The starting design is a nanobody set against a DUF5611 domain-containing protein from Thermoplasmatales. All structures and changes in binding described here come from computer models, and none has been checked by experiment.

Target sequence: MVRDYPVKRNFKTDLETLLSKCRTYDPEANARDGHIFMSVPGLKRIEIYAEGKKIFVTTETDTGYREPEKTVKIYNALIEDLTGYSAKERKKMLTK

Starting design: QVQLQESGGGLVQAGSSLRLACAATGSSGPITSMGWYRQAPGKQRGMVAIITILGLAKYADSVKGRFTISRDNAKNTVYLQMNSLKPEDTATYYCHAREQYTLYGSVSEPGYWGQGTQVTVSS

Co-folded model of the target and the binder:
């Protein structure tokens, strides 16, 4: 499933900046063809690219992983680091 | 420039334990990940365990449950506790560290390798 997330005006969306942030979550995060590929506990594949002031994220769940609340915390931290918006702020944007 | 100093390798019997350590010095910015790769003769260098500055660790499947990676961020030092060693763990173990810093407005993220330490596990 592909999700898109807005990026705060003062956050950079160039590949190098995004990849360096991703590597604090997965030291094996890598880029090819302008897309970042990585994993975290509970998500065996994450693909990220930017277009304009949005990032687009595709995920594949590790169905064998038994701590989904930990996965959600890690994922929300990653998206906040990339975009500058917390999960709470993103939810507020959707309910207007 | 980052320099990596490895220690703790050696020759042991199968079933034994070893603890590797690697200290990073000379960084200009945070060391965002540290870990260990290994290479046996005739094989490609492969990841063993890596830990990020956030404490998130990854392990090769072949070492899960036997090896534990840990990190002291204040000392920029990574440790690998290797338990229940097997002959197939025999390899040169290389410390790897990734630095992140800004130079002339650009983010730079160089990786550095240690000299390698030999681990030999006899049957």

Residues are numbered sequentially along each chain, not by an antibody scheme. The binder's CDR2 sits where a target helix runs into a loop. Binder I50, T52, L54 and L56 lie against target T24, Y25, P27 and I74, while binder K58 forms salt bridges with target D26 and E28. CDR3 lies along the helix, with binder Q100, V107 and E109 meeting target S20. Target R23 pairs with binder E109 but also lies near the like charge of binder R98.

Each trial mutates the binder and is compared with the working design, the best one so far.

Q: What happens with L to Y at position 54, in CDR2?

A: Computed binding goes down. The leucine rests against target T24 and Y25, whereas the tyrosine variant has no reliable modelled placement. A large, rigid ring may fit this helical surface poorly.

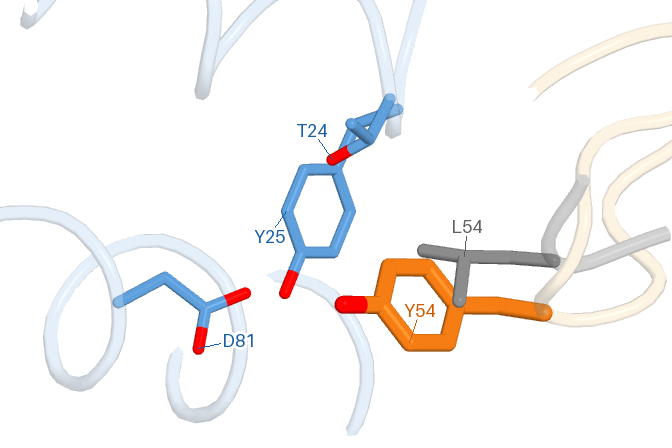
Binder L to Y at position 54 near target T24, Y25 and D81, with the old side chain gray, the new one orange and target residues blue. Throughout, dashed lines are the polar contacts of just the one model drawn; the text counts only contacts that most of the models share.

Q: What does S to Y at position 106, in CDR3, do?

A: Computed binding stays about the same. Neither side chain keeps a lasting contact with the target, so the ring seems to have nothing to rest on in this design. The serine stays.

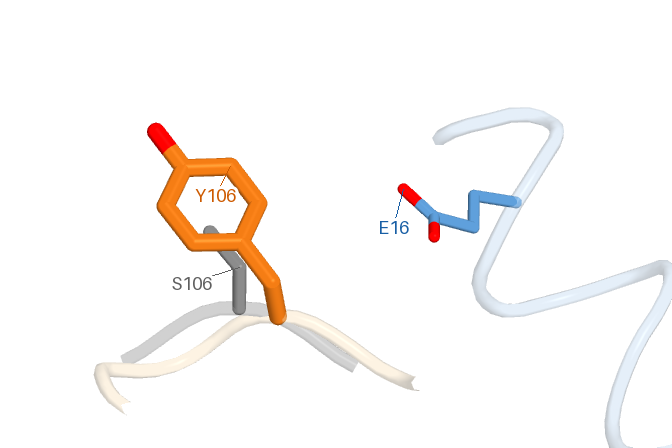
Binder S to Y at position 106, with target E16.

Q: How does T to I at position 52, in CDR2, fare?

A: Computed binding drops. The threonine fits against target T24 and P27 and hydrogen bonds to the T24 backbone. Isoleucine is larger and lacks the hydroxyl, which may be why the variant finds no convincing position on the target.

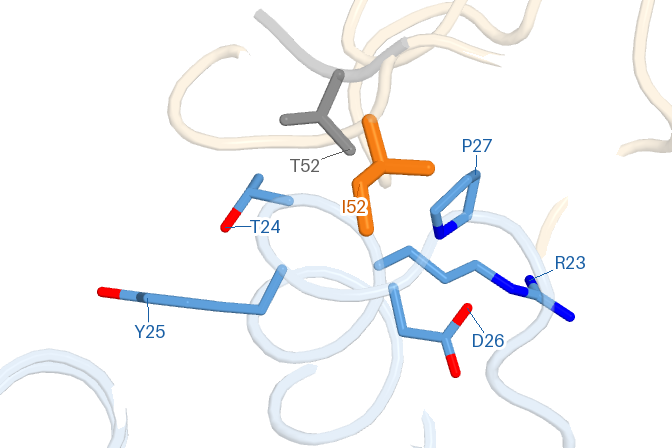
Binder T to I at position 52, laid onto the earlier pose, with target R23 through P27.

Q: What about S to D at position 33, in CDR1?

A: Computed binding goes down. The serine only grazes target P27, and with aspartate the pose becomes uncertain. So faint a contact explains little, though a charge beside a nonpolar proline ring could be costly.

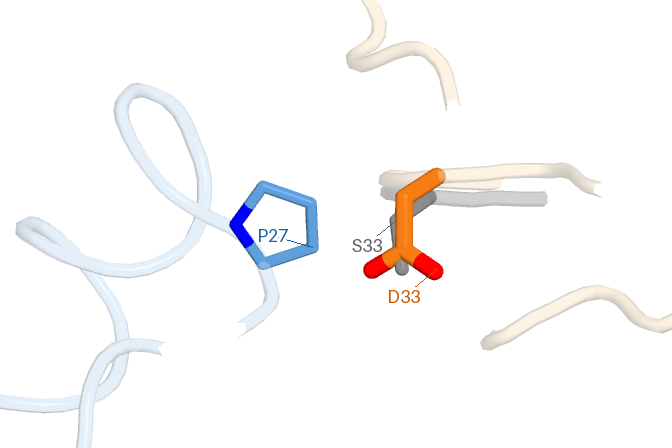
Binder S to D at position 33, with target P27.

Q: What follows from L to P at position 56, in CDR2, with S to F at position 108, in CDR3?

A: Computed binding falls. Originally the leucine covers target Y25 and I74, and the serine just brushes target E16. The double mutant cannot be placed reliably. Proline may distort CDR2, and phenylalanine offers a glutamate no polar partner, but the two effects cannot be separated.

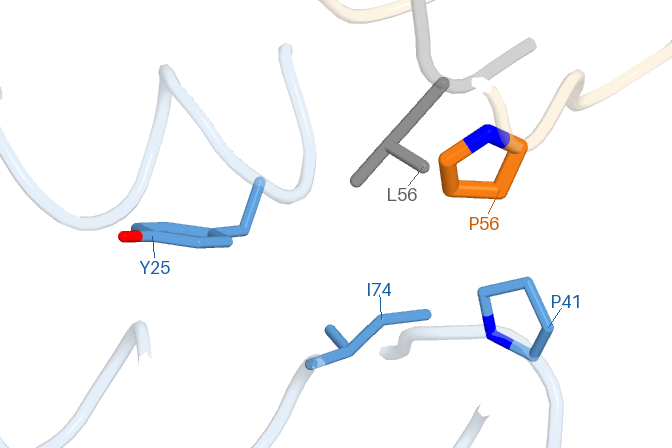
Binder L to P at position 56, with target Y25, P41 and I74.

Q: What is the effect of K to N at position 58, in CDR2?

A: Computed binding goes down. The lysine forms salt bridges with target D26 and E28 and a hydrogen bond with target S39. Short, neutral asparagine probably cannot serve this acidic loop, and no dependable pose emerges.

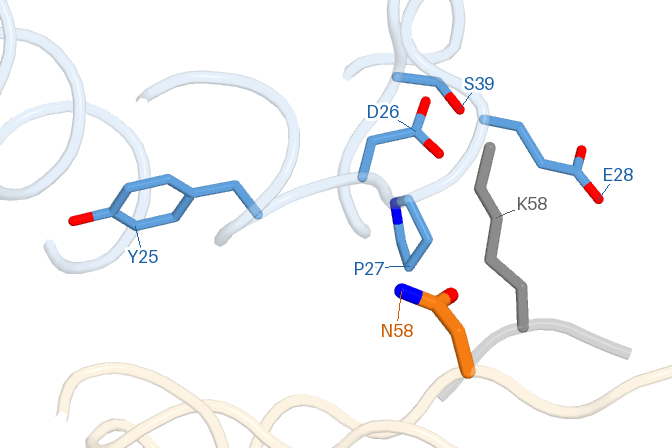
Binder K to N at position 58, with target Y25, D26, P27, E28 and S39.

Q: How does S to V at position 33 work out alongside L to T at position 56?

A: The pair lowers computed binding and leaves the binder's placement unclear. Valine adds bulk beside target P27, while threonine offers target Y25 and I74 less nonpolar surface than leucine does. Either could be responsible.

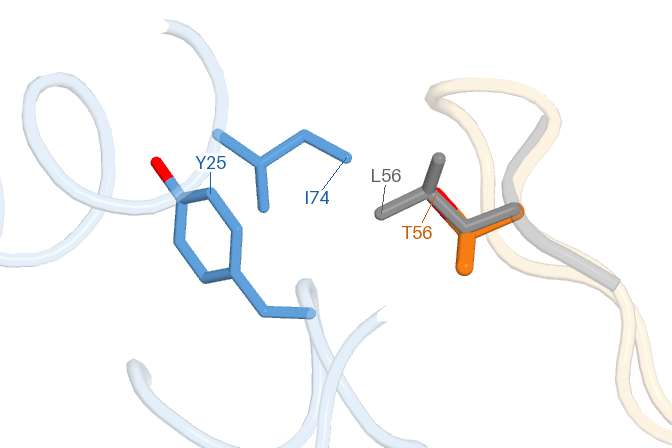
Binder L to T at position 56, with target Y25 and I74.

Q: What does L to S at position 56 do by itself?

A: Computed binding goes down, again without a trustworthy pose. This isolates position 56 and suggests that target Y25 and I74 need hydrophobic cover that a small polar side chain cannot give.

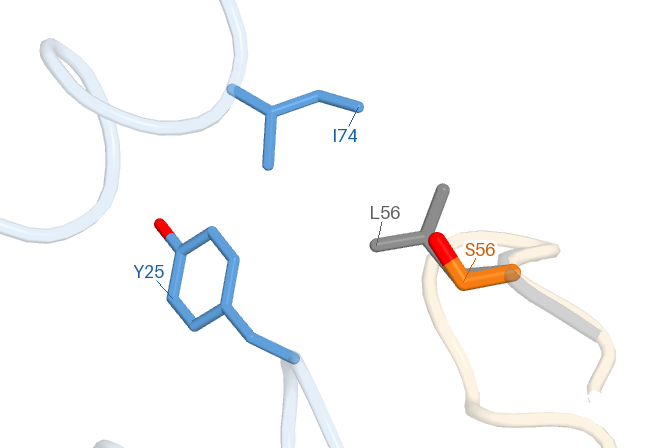
Binder L to S at position 56, laid onto the earlier pose, with target Y25 and I74.

Q: What comes of T to R at position 52?

A: Computed binding declines, and the model cannot settle on a placement. Like isoleucine, arginine is bigger than threonine and has no hydroxyl. It probably cannot reproduce the close fit against target T24 and P27.

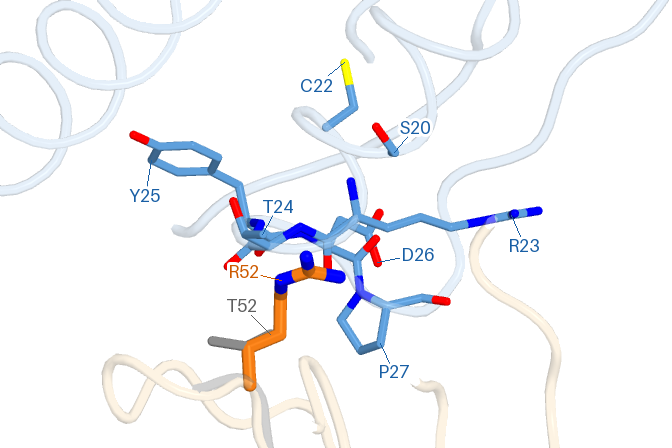
Binder T to R at position 52, laid onto the earlier pose, with target S20 and C22 through P27.

Q: What happens with S to R at position 108 and E to N at position 109, both in CDR3?

A: Computed binding goes up, and this becomes the working design. Where the serine hardly reaches target E16, the arginine lies against it and forms a salt bridge. The asparagine gives up glutamate's salt bridge to target R23 but still touches that residue, and it hydrogen bonds to both the side chain and backbone of target S20.

Nearby, binder V107 gains a backbone hydrogen bond to target T17, although binder K58 loses its bridge to target E28. CDR3 appears to grip the polar helix more closely, but neither mutation can be credited alone.

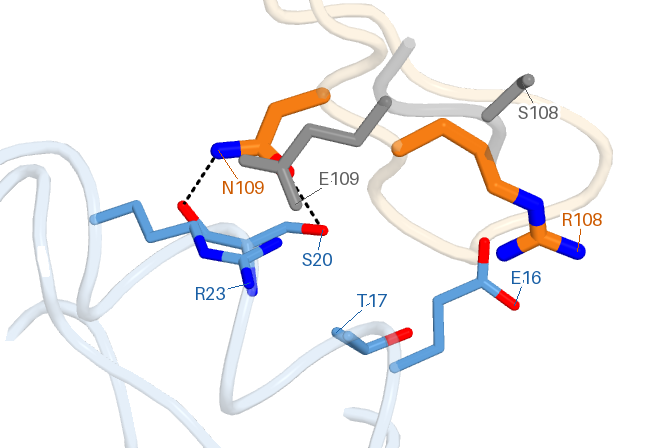
Binder S to R at position 108 and E to N at position 109, with target E16, T17, S20 and R23.

Q: How does L to F at position 54 compare?

A: Computed binding goes down. Phenylalanine meets target T24 and Y25 just as leucine does, but its neighbours lose ground: binder T52 no longer nestles against target T24, nor binder L56 against target Y25. CDR1 picks up some contact without making up the loss. Together with the tyrosine result, this suggests that a ring here disturbs the seating of CDR2.

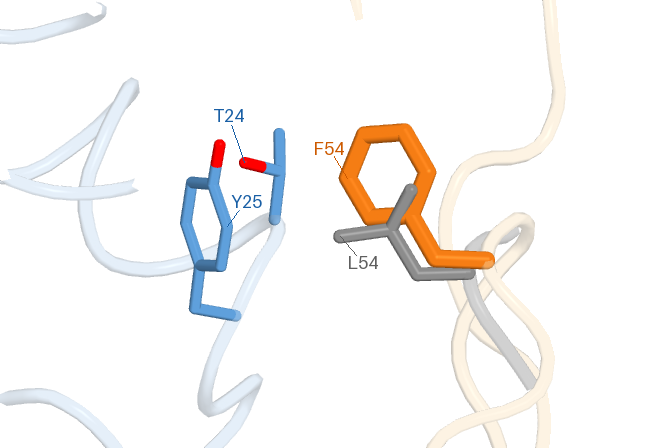
Binder L to F at position 54, with target T24 and Y25.

Q: What about L to Q at position 54 with N to A at position 109?

A: Computed binding decreases. Glutamine keeps contact with target Y25 but not T24. Alanine only skims target S20, without any of asparagine's hydrogen bonds, and binder V107 loses its backbone bonds to target T17 and S20. Both loops give something up, so the cause may lie in either.

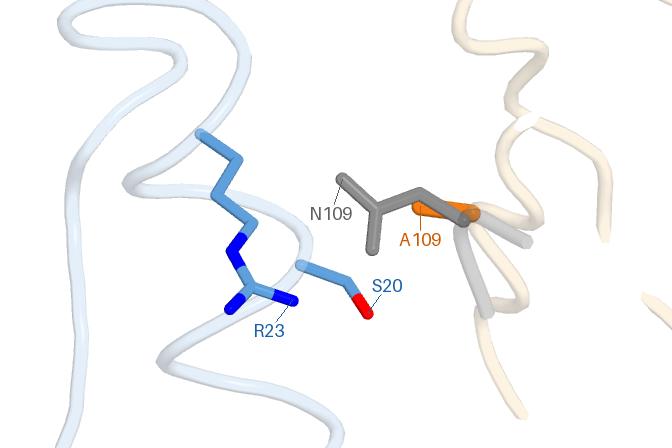
Binder N to A at position 109, with target S20 and R23.

Q: What does S to Y at position 106 do in the current working design?

A: Computed binding goes up sharply, and the tyrosine is carried forward with binder R108 and N109. The serine now sits at the fringe of target K12, D14 and T17, and the larger ring settles against K12 and D14, in a target loop. Binder N109 also gains a hydrogen bond to target R23, while binder Q100 loses one to target T24.

The same mutation made no real difference in the starting design. The changes at 108 and 109 seem to have brought this position within reach of the target, so a neutral mutation can be worth retesting once its neighbours change.

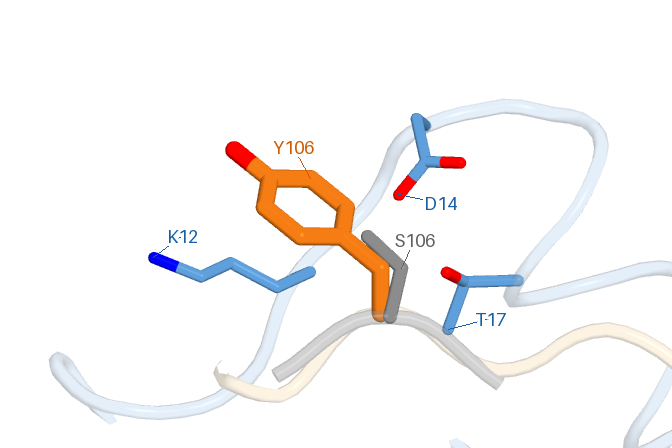
Binder S to Y at position 106, with target K12, D14 and T17.

Q: How does Y to R at position 106 turn out?

A: Computed binding goes down steeply. Arginine makes a salt bridge with target D14 but loses the ring's broad contact with K12 and D14. Farther off, binder L56 parts from target P41. An exposed charge pair, close to the positive target K12, appears to be a poor trade for aromatic packing.

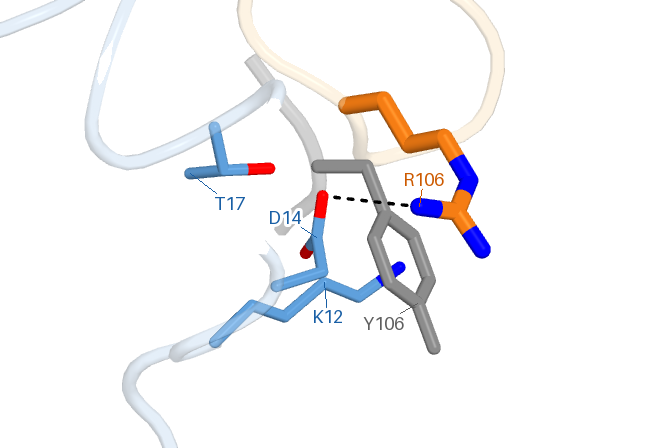
Binder Y to R at position 106, with target K12, D14 and T17.

Q: What is the result of K to N at position 58 in this background?

A: Computed binding falls a long way. The lysine here pairs with target D26, leans on P27 and hydrogen bonds to the side chain and backbone of S39. With asparagine the pose is once more unreliable, suggesting that the reworked CDR3 cannot replace this anchor.

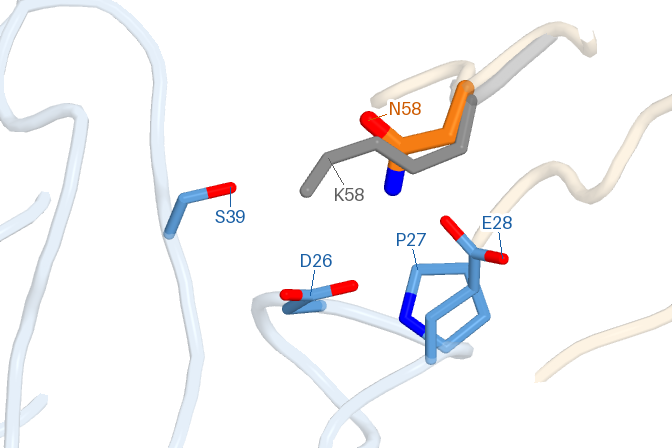
Binder K to N at position 58, laid onto the earlier pose, with target D26, P27, E28 and S39.

Q: What happens with Y to G at position 104, in CDR3?

A: Computed binding is essentially unchanged, and the tyrosine stays. Both residues make only glancing contact with target K12, so this ring seems to add little to the interface.

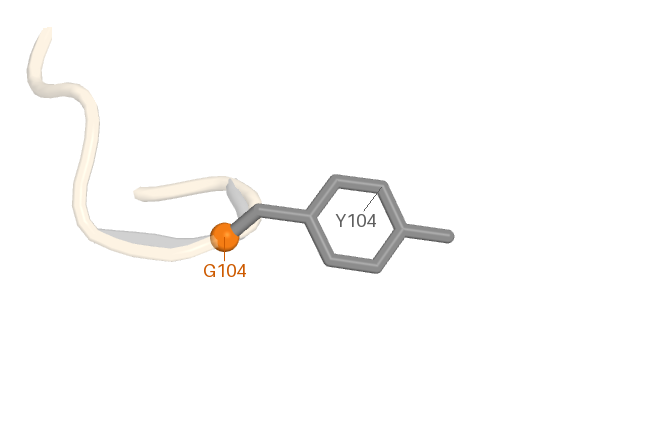
Binder Y to G at position 104, with no target residue close enough to draw.

Q: What do T to A at position 52 and Y to R at position 106 do together?

A: Computed binding drops sharply. Alanine still touches target P27 but loses both packing and the hydrogen bond at target T24, while the arginine scarcely reaches target K12. Binder L54 and L56 also come away from target Y25. Since the arginine alone causes a large fall, the alanine's share is unknown.

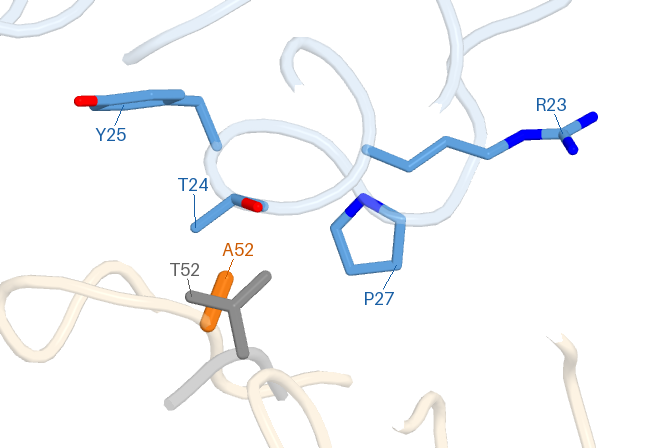
Binder T to A at position 52, with target R23, T24, Y25 and P27.

Q: How about K to P at position 58 with Y to G at position 106?

A: Computed binding goes far down, and no credible pose remains. Proline cannot supply lysine's bonds to target D26 and S39, and glycine has no side chain to lay against target K12 and D14. Both losses probably matter, though this trial cannot apportion them.

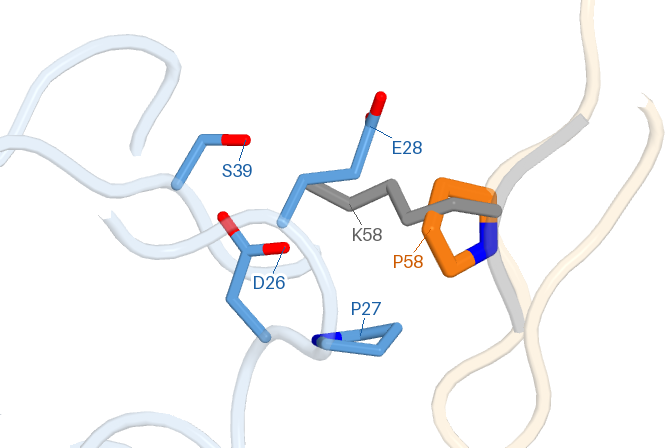
Binder K to P at position 58, laid onto the earlier pose, with target D26, P27, E28 and S39.

Q: What follows from A to T at position 57, in CDR2, with G to D at position 111, in CDR3?

A: Computed binding goes down. Neither position holds a stable target contact before or after, so direct contacts do not explain the result. An indirect shift is possible, since binder L56 leaves target P41 and binder K58 loses its hold on target P27 and the S39 backbone.

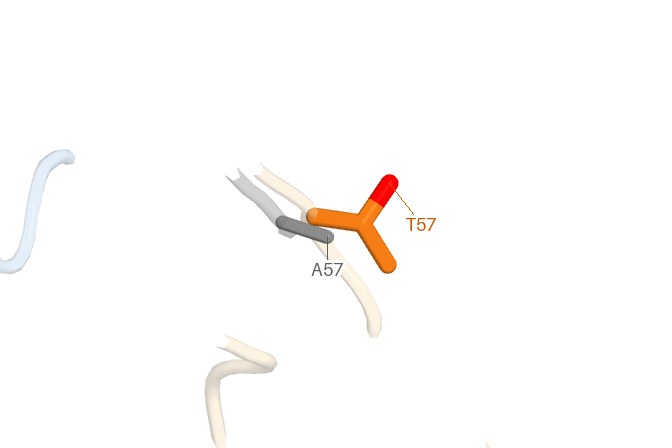
Binder A to T at position 57, with no target residue close enough to draw.

The best design overall carries S to Y at position 106, S to R at position 108 and E to N at position 109. Its computed binding is far above that of the start, and its interface is predicted with confidence.

Final design: QVQLQESGGGLVQAGSSLRLACAATGSSGPITSMGWYRQAPGKQRGMVAIITILGLAKYADSVKGRFTISRDNAKNTVYLQMNSLKPEDTATYYCHAREQYTLYGYVRNPGYWGQGTQVTVSS

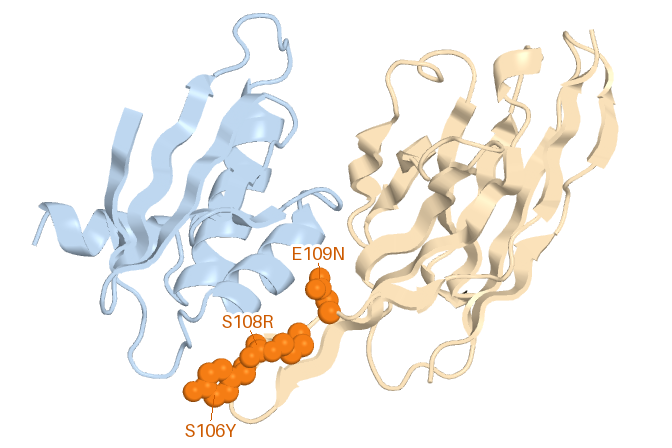
The whole final complex, with the target pale blue, the binder pale orange and side chains that differ from the start as orange spheres.

Against this target, the predictions favor keeping CDR2 as it is. That means a compact threonine at binder position 52 to bond with the target T24 backbone, leucines at 54 and 56 to cover target T24, Y25, P41 and I74, and a long, positive lysine at 58 for target D26 and S39.

In CDR3, they favor arginine at 108, facing the acidic target D14 and E16, together with asparagine at 109 to hydrogen bond with target S20 and R23. The backbone of binder V107 bonds to target T17 and S20 alongside them. With that pair in place, a tyrosine at 106 can lie against target K12 and D14.

The modelled results argue against bulkier residues at binder position 52, aromatic rings at 54, a small polar residue at 56 and aspartate at 33. Above all, they argue against giving up the lysine at 58 or trading the ring at 106 for a positive charge.